A nanobody against a Mesorhizobium KTSC domain-containing protein

The target was a KTSC domain-containing protein from Mesorhizobium: MPVQKAAALEPERYTVYCADDRIEVSFWDIEQMKVRAGSNVCQFQSYTSYSNALNFAQKNFGGEGATCSC

The starting nanobody, numbered sequentially along its chain, was: QVQLVESGGGLVQAGGSLRLSCAASGNFSSRADVGWYRQTPGSQRELVATIRSKNGKWAGNTNYVDSVKGRFTISGDNAKNTVYLQMSSLKPEDTAVYYCNLEAPDLSLDRKEQYWGQGTQVTVSS

This is the structural model for those sequences.
């Protein structure tokens, strides 16, 4: 039996979205986000760490809650 | 620790109205979003309505599943830590257990957390 490397069991990643015209970090995938926030959703970047996703949002968009558009 | 308690369910005639309450207690971020879900036996929970945080209050955007648009309204009262679902023009197909869900960042755990209530039964008779 080959030994598999330990899979990343972190079940979710955090994705930076523009949803409801604001920047949001979420573990929901884009289809779930469209149901939760309406169909006008786009995604930017994903991270395995919530804080890294928040840092990306801060550096690139002014943080969660900042105005955006798709 | 966050606890959610739903109330306001019951038996109502078709065409009637009910208001559900979701009272939240404990410590959670002011960036919390709340959703109402419903579930019938043998099915997955279905999102019904969401209210998003804005400026630390439940005053952001709302979204509804198509089957309830125009009939249901979600709103929040931050002074009471409570989110409401006003249901009007109720139909038998609205019969379900209704759950509230609070989703909030927890920076100490480096994740977003979800919390669920135990649910309240809504039964709409024809």
């Amino acid at each position: 039996m080959p030994v598999q490397k330990a899979a990343a069991l972190e079940p979710e990643r955090y994705t930076v979205y523009c949803a409801d015209d604001r920047i949001e970090v979420s573990f929901w995938d884009i289809e779930q986000m469209k149901v939760r926030a309406g169909s006008n959703v786009c995604q930017f970047q994903s991270y395995t760490s919530y804080s890294n996703a928040l840092n990306f949002a801060q550096k690139n968009f002014g943080g969660e809650g900042a105005t955006c558009s798709c | 620790q966050v606890q959610l308690v739903e109330s306001g369910g019951g038996l109502v005639q078709a065409g009637g109205s009910l208001r559900l309450s979701c009272a939240a207690s404990g410590n959670f971020s002011s960036r919390a979003d709340v959703g109402w879900y419903r579930q019938t036996p043998g099915s997955q929970r279905e999102l019904v309505a969401t209210i998003r945080s804005k400026n630390g209050k439940w005053a952001g955007n709302t979204n509804y599943v198509d089957s309830v648009k125009g009939r249901f309204t979600i709103s929040g009262d931050n002074a009471k830590n409570t989110v409401y679902l006003q249901m009007s023009s109720l139909k038998p197909e609205d019969t379900a257990v209704y759950y509230c869900n609070l989703e909030a960042p927890d920076l100490s755990l480096d994740r977003k957390e979800q919390y669920w209530g135990q649910g309240t039964q809504v039964t709409v008779s024809s």

All structures and changes in binding were predicted, not measured.

The first round changed the binder's Arg52 to Pro in CDR2 and Pro105 to Val in CDR3. The pair was predicted to be strongly affinity-reducing, so the starting design remained the current lead. Arg52 had formed salt bridges with the target's Asp20 and Glu24, and Pro105 had rested against its Tyr50. The variant could not be placed reliably. Proline has no charge to offer those two acids, which may have contributed.

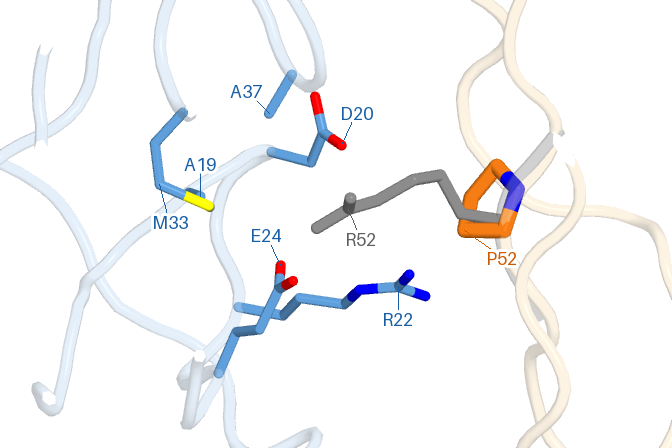
Arg52 to Pro, with the variant laid onto the earlier pose, the old side chain in gray, the new in orange, and target residues including Asp20 and Glu24 in blue. Only one of the repeated predictions is pictured each time, with dashes for its possible hydrogen bonds; the description keeps to bonds found in a majority of the models.

The second round changed Asn101 to His and Lys112 to Tyr, both in CDR3. The computed result was a loss of binding. Tyr112 kept the backbone hydrogen bond to target Tyr14 and the packing against target Tyr14, Phe27 and Tyr50, but lacked lysine's polar links to target Val25 and Glu64. His101 only grazed target Trp28. The binder also shifted, and its framework Tyr37 lost a hydrogen bond to target Arg36.

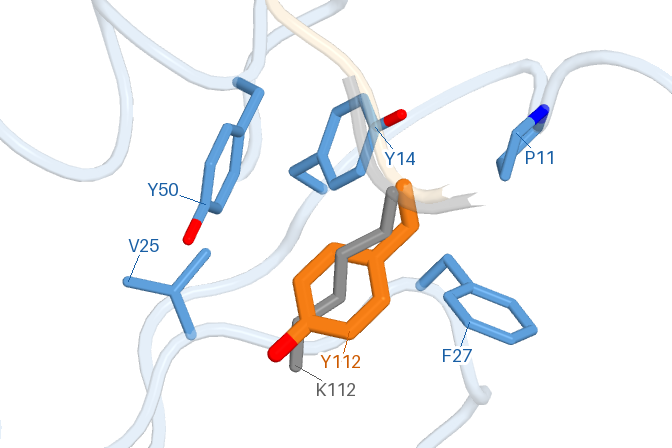
Lys112 to Tyr among target Tyr14, Val25, Phe27 and Tyr50, with the old binder laid onto the new pose.

The third round changed Arg31 to Glu in CDR1 and Asp110 to Lys in CDR3. The variant was predicted to associate far less readily than the current lead. Arg31 had paired with target Glu64, while Asp110 had hydrogen-bonded to target Ser49 and Ser51, including the latter's backbone. No dependable pose emerged. Either charge reversal could have been responsible, since glutamate would repel an acid and lysine cannot accept hydrogen bonds as a carboxylate does.

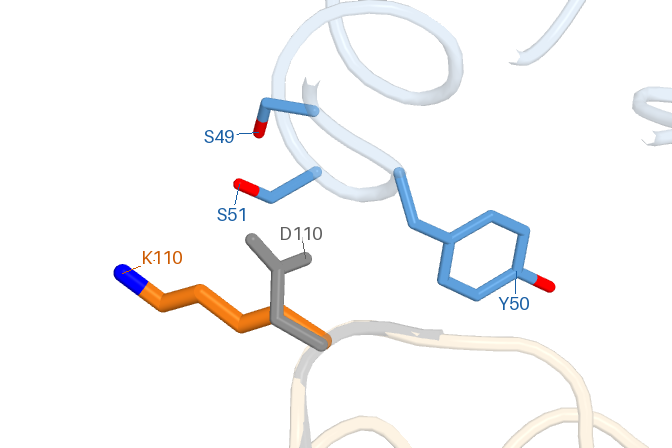
Asp110 to Lys beside target Ser49, Tyr50 and Ser51, with the variant laid onto the earlier pose.

The fourth round combined Ser53 to Ala in CDR2 with Lys112 to Asp. Against the current lead, it was expected to bind far worse. Ser53 had only brushed target Arg22, whereas Lys112 had lain along three aromatic rings and reached target Glu64. The model gave no trustworthy complex, but a short, acidic side chain seemed poorly suited to both the rings and the glutamate.

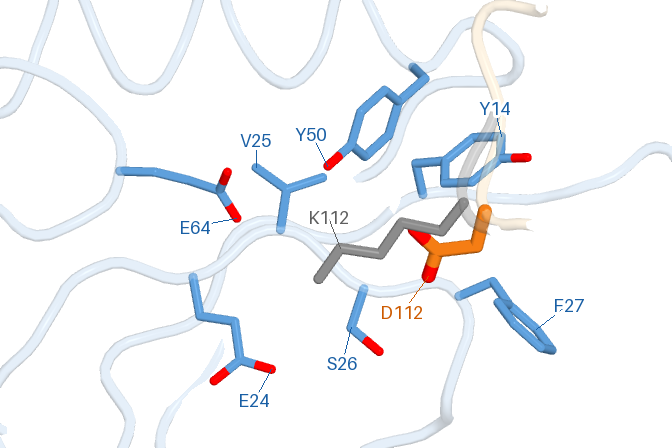
Lys112 to Asp with target Tyr14, Phe27, Tyr50 and Glu64.

The fifth round changed Thr50 to Val in CDR2 and Asn101 to Tyr. The pair was predicted to be affinity-enhancing, and this variant became the current lead. Threonine's hydrogen bond to the backbone of target Arg36 gave way to valine packing against that residue. Tyr101 lay against target Trp28, where asparagine had made no lasting contact, and binder Arg52 gained packing with target Ala37. Added nonpolar contact was a plausible cause, though neither replacement could be credited alone.

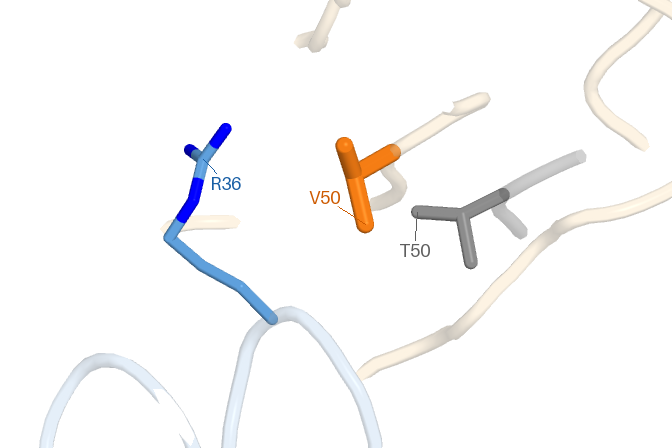
Thr50 to Val beside target Arg36.

The sixth round changed Lys54 to Arg in CDR2 and Asp110 to Gly. The prediction was a large loss of binding. Arg54 formed a salt bridge with target Asp20, but binder Arg52 lost its own, so one bridge merely replaced another. Binder Ser53 also lost a backbone hydrogen bond to target Arg22. Glycine gave up the hydrogen bonds to target Ser49 and Ser51, probably a substantial part of the cost.

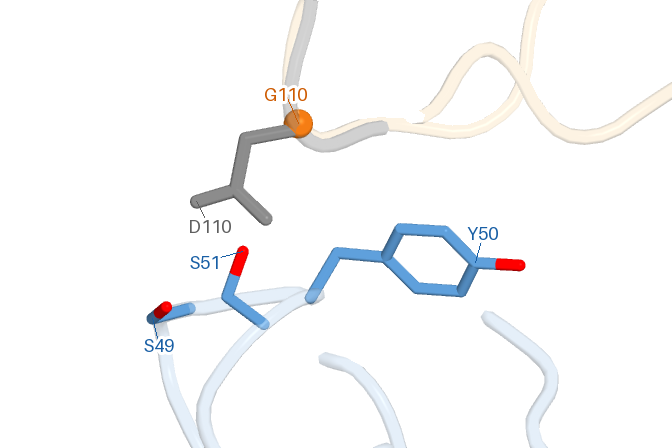
Asp110 to Gly with target Ser49, Tyr50 and Ser51.

The seventh round changed Tyr101 to His and Arg111 to Leu in CDR3. In the model, this variant associated much less readily than the current lead. His101 still lay against target Trp28, and Leu111 met target Glu10, which arginine had only skimmed. Further away, binder Arg52 and Ser53 again lost their bonds to target Asp20 and Arg22. The modest local changes did not explain so large a decline.

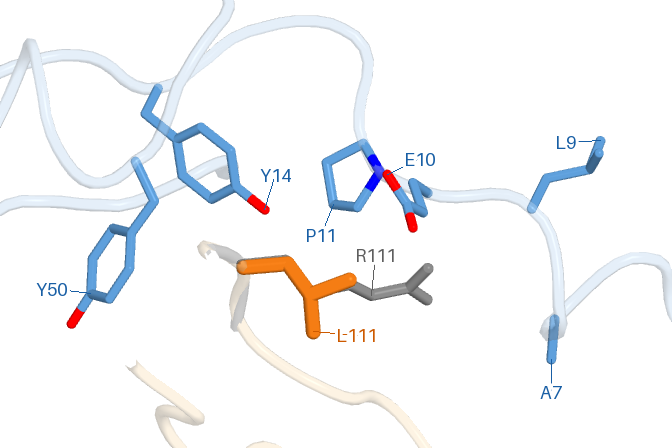
Arg111 to Leu near target Glu10, Pro11, Tyr14 and Tyr50.

The eighth round paired Arg52 to His with Tyr101 to Phe. Relative to the current lead, predicted binding was far worse. Histidine, shorter and usually neutral, made neither of arginine's salt bridges and scarcely reached target Glu24. Phe101 leaned on target Arg36 instead of Trp28, and binder Lys112 and Gln114 lost packing with target Tyr14 and Phe27, respectively. The cost may thus have been spread over both loops.

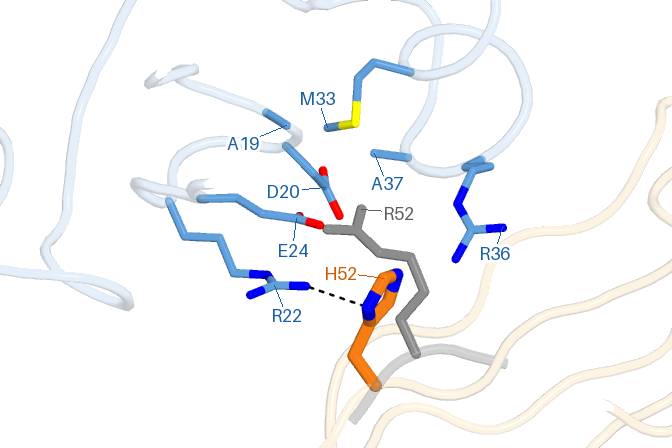
Arg52 to His with target Asp20, Arg22, Glu24 and Arg36.

The ninth round changed Arg52 to Tyr and Pro105 to Leu. Together they were computed to be strongly affinity-reducing. The binder settled in a different position, with Tyr52 against target Arg36 and Leu105 against target Tyr14 and Phe27. Arginine's salt bridges disappeared, as did the hydrogen bonds from binder Tyr37 to target Arg36 and from binder Glu103 to target Trp28. The new packing apparently could not compensate for these polar contacts.

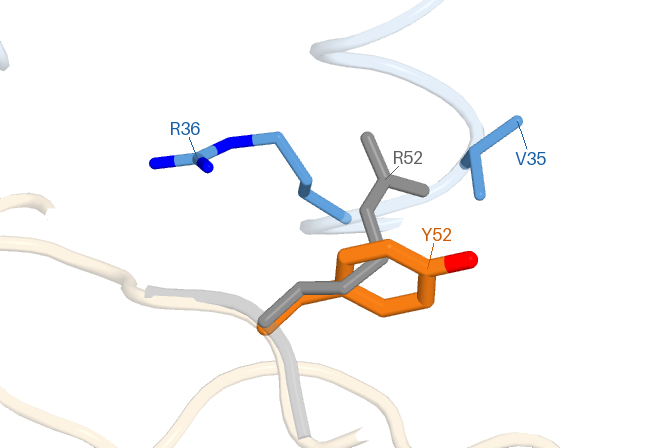
Arg52 to Tyr near target Val35 and Arg36, with the old binder laid onto the new pose.

The tenth round changed Arg111 to Lys and Lys112 to Leu. The prediction was essentially no change in binding, and the current lead was kept. Lys111, like the arginine, made only glancing contact. Leu112 retained the backbone hydrogen bond to target Tyr14 and the packing with target Phe27 and Tyr50, while losing the Tyr14 packing and the bond to target Val25. This suggested that hydrocarbon against the rings mattered more here than positive charge.

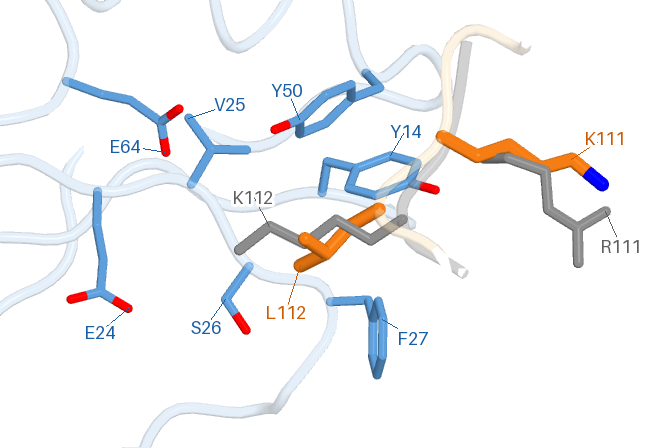
Lys112 to Leu and Arg111 to Lys with target Tyr14, Val25, Phe27 and Tyr50.

The eleventh round changed Asp33 to Glu in CDR1 and Val50 to Asp. The variant was expected to associate far less readily than the current lead, and its position on the target remained unresolved. Asp33 already sat near target Glu24, so a longer acid may have increased the repulsion. Asp50 removed the nonpolar surface that had met target Arg36, a reminder that an arginine can be a packing partner as well as a charge.

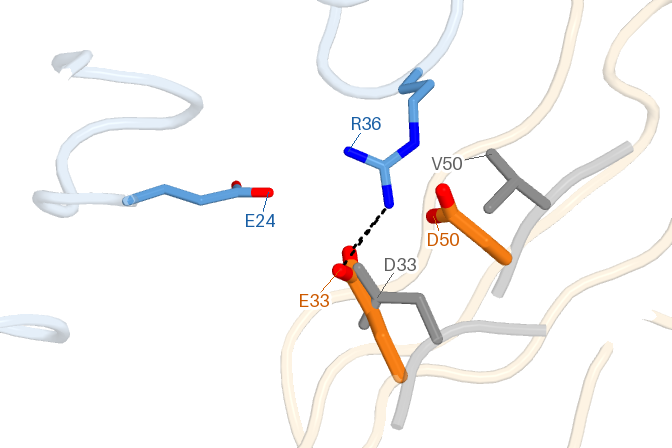
Asp33 to Glu and Val50 to Asp with target Glu24 and Arg36.

The twelfth round changed Arg31 to Lys and Arg52 to Leu. Compared with the current lead, the variant was predicted to bind worse. Lys31 kept the positive charge but not the salt bridge to target Glu64. Leu52 could not pair with target Asp20 or Glu24 and only brushed target Arg36, which also lost its hydrogen bond to binder Tyr37. The removal of ion pairs at two sites was a likely explanation.

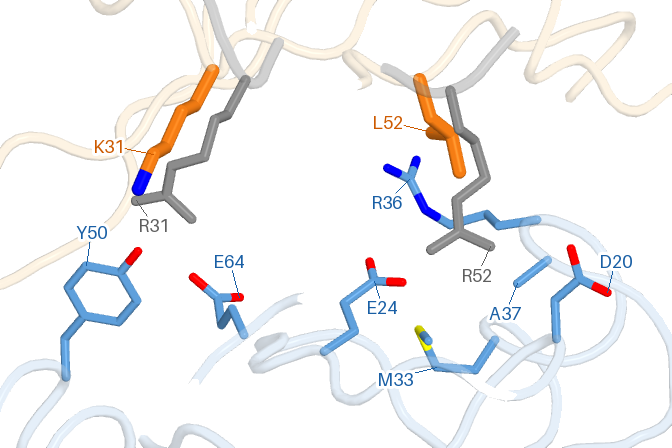
Arg52 to Leu and Arg31 to Lys with target Asp20, Glu24, Arg36 and Glu64.

The thirteenth round combined Arg52 to Gly with Gln114 to Asn in CDR3. The modelled effect was strongly affinity-reducing. Gln114 had hydrogen-bonded to the backbone of target Ala6 and lain against target Phe27, contacts that a shorter amide might miss. Glycine left no side chain to reach the target's acids. Without a credible bound structure, both explanations remained inferences.

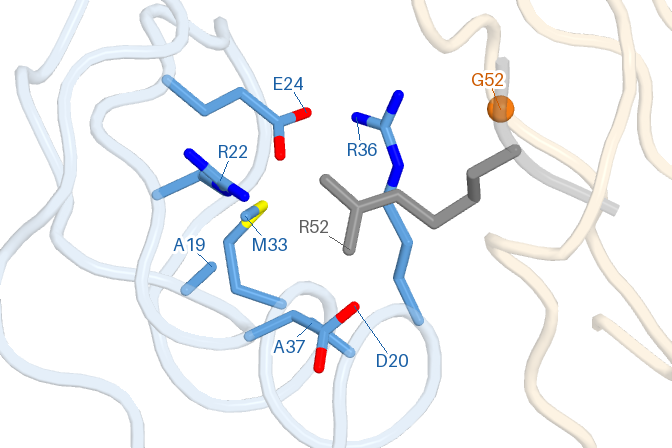
Arg52 to Gly with target Asp20, Arg22, Glu24 and Ala37.

The fourteenth round changed Asp110 to Trp and Arg111 to Trp. The computed outcome was a large loss of binding, with no reliable placement of the binder. An indole could not reproduce aspartate's set of hydrogen bonds to target Ser49 and Ser51, and two adjacent bulky rings may also have been hard to accommodate beside target Tyr50.

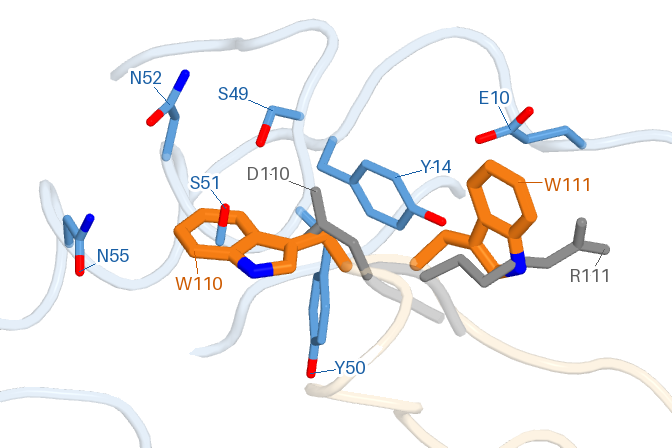
Asp110 to Trp and Arg111 to Trp near target Glu10, Ser49, Tyr50 and Ser51, with the variant laid onto the earlier pose.

The fifteenth round changed Arg52 to Lys and Ser53 to Glu. This variant was predicted to associate less readily than the current lead. Lys52 bridged to target Glu24 but not Asp20, and its charge lay close to target Arg36. Glu53 lacked serine's backbone hydrogen bond to target Arg22, and binder Val50 lost its packing. Lysine's compact amine may have been an incomplete substitute for the broad guanidinium group, although the new neighboring acid could also have been responsible.

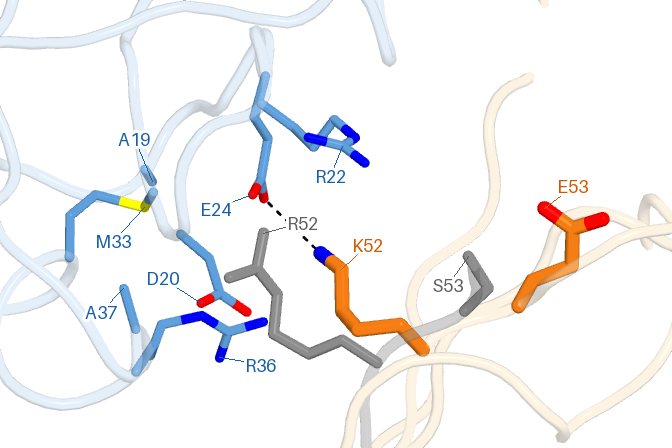
Arg52 to Lys and Ser53 to Glu with target Asp20, Arg22, Glu24 and Arg36.

The sixteenth round paired Arg52 to Tyr with Tyr101 to Ser. Modelled binding was worse than that of the current lead. Tyr52 lay against target Glu24 without a complementary charge, and the small Ser101 no longer reached target Trp28. Binder Gln114 picked up contact with that ring and binder Asp110 gained a hydrogen bond to the backbone of target Tyr50, but these seemed insufficient to offset the missing salt bridges and packing.

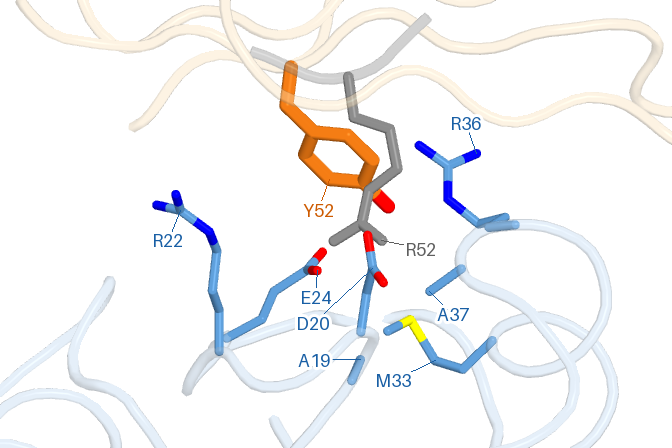
Arg52 to Tyr with target Asp20, Glu24, Arg36 and Ala37.

The seventeenth round changed Val50 to Ile and Lys112 to Arg. The pair was predicted to be affinity-enhancing and was carried forward. Ile50 kept the packing against target Arg36, and Arg112 kept the backbone hydrogen bond to target Tyr14 and all three aromatic contacts, though not the bond to target Val25. Binder Asn61 and Asn63 each lost a hydrogen bond, and Tyr101 no longer pressed against target Trp28. The larger side chains may have fitted more closely, but the contacts alone did not explain the gain.

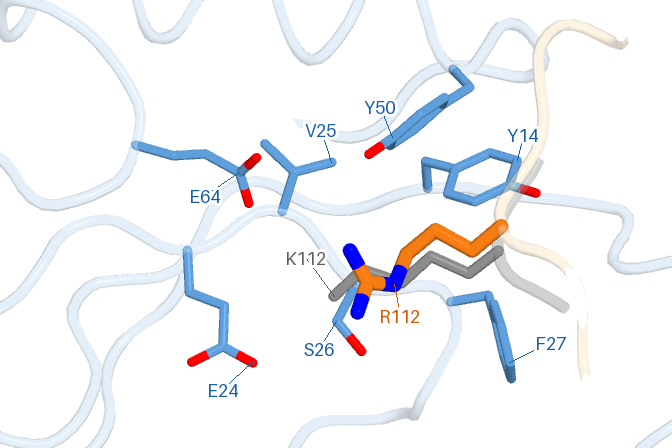
Lys112 to Arg with target Tyr14, Val25, Phe27 and Tyr50.

The best design overall carried Thr50 to Ile, Asn101 to Tyr and Lys112 to Arg. It was predicted to bind far better than the starting nanobody, with a confidently modelled interface. Its sequence was: QVQLVESGGGLVQAGGSLRLSCAASGNFSSRADVGWYRQTPGSQRELVAIIRSKNGKWAGNTNYVDSVKGRFTISGDNAKNTVYLQMSSLKPEDTAVYYCYLEAPDLSLDRREQYWGQGTQVTVSS

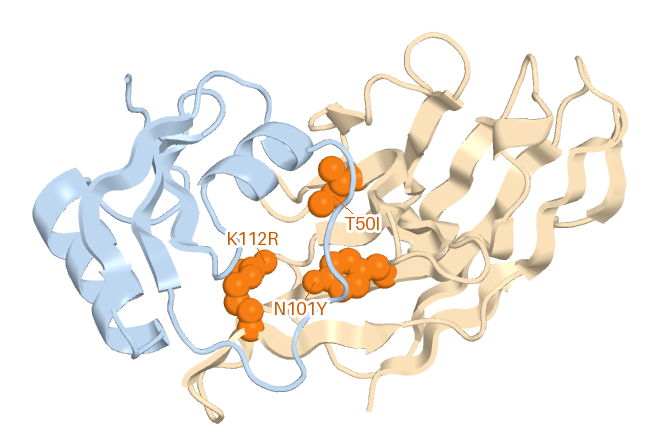
The whole final complex, with the target in pale blue, the binder in pale orange, and the binder's Ile50, Tyr101 and Arg112 side chains as orange spheres.

The predictions favored a binder that held two polar anchors. Arg52 faced the target's acids, retaining its salt bridge to Glu24 in the best design, and Asp110 hydrogen-bonded to target Ser49 and Ser51. Every variant that replaced either anchor fared worse, although each also carried a second replacement. Target Arg36 was surrounded by a hydrogen bond from binder Tyr37, a salt bridge from binder Glu103, and packing from binder Leu47, Ile50 and Asn63. Both predicted gains included a branched, nonpolar side chain at binder position 50.

Over the target's aromatic patch of Tyr14, Phe27 and Tyr50, the favored designs kept Pro105, Leu107 and Gln114, with a long or aliphatic side chain at position 112. Arginine occupied that position in the best design, and leucine was tolerated. Tyrosine at binder position 101 accompanied a gain, but its own contribution was uncertain. The predictions argued against giving up Arg52 or Asp110, against acids at binder positions 50 and 112, and against replacements that shifted the pose at the expense of established hydrogen bonds.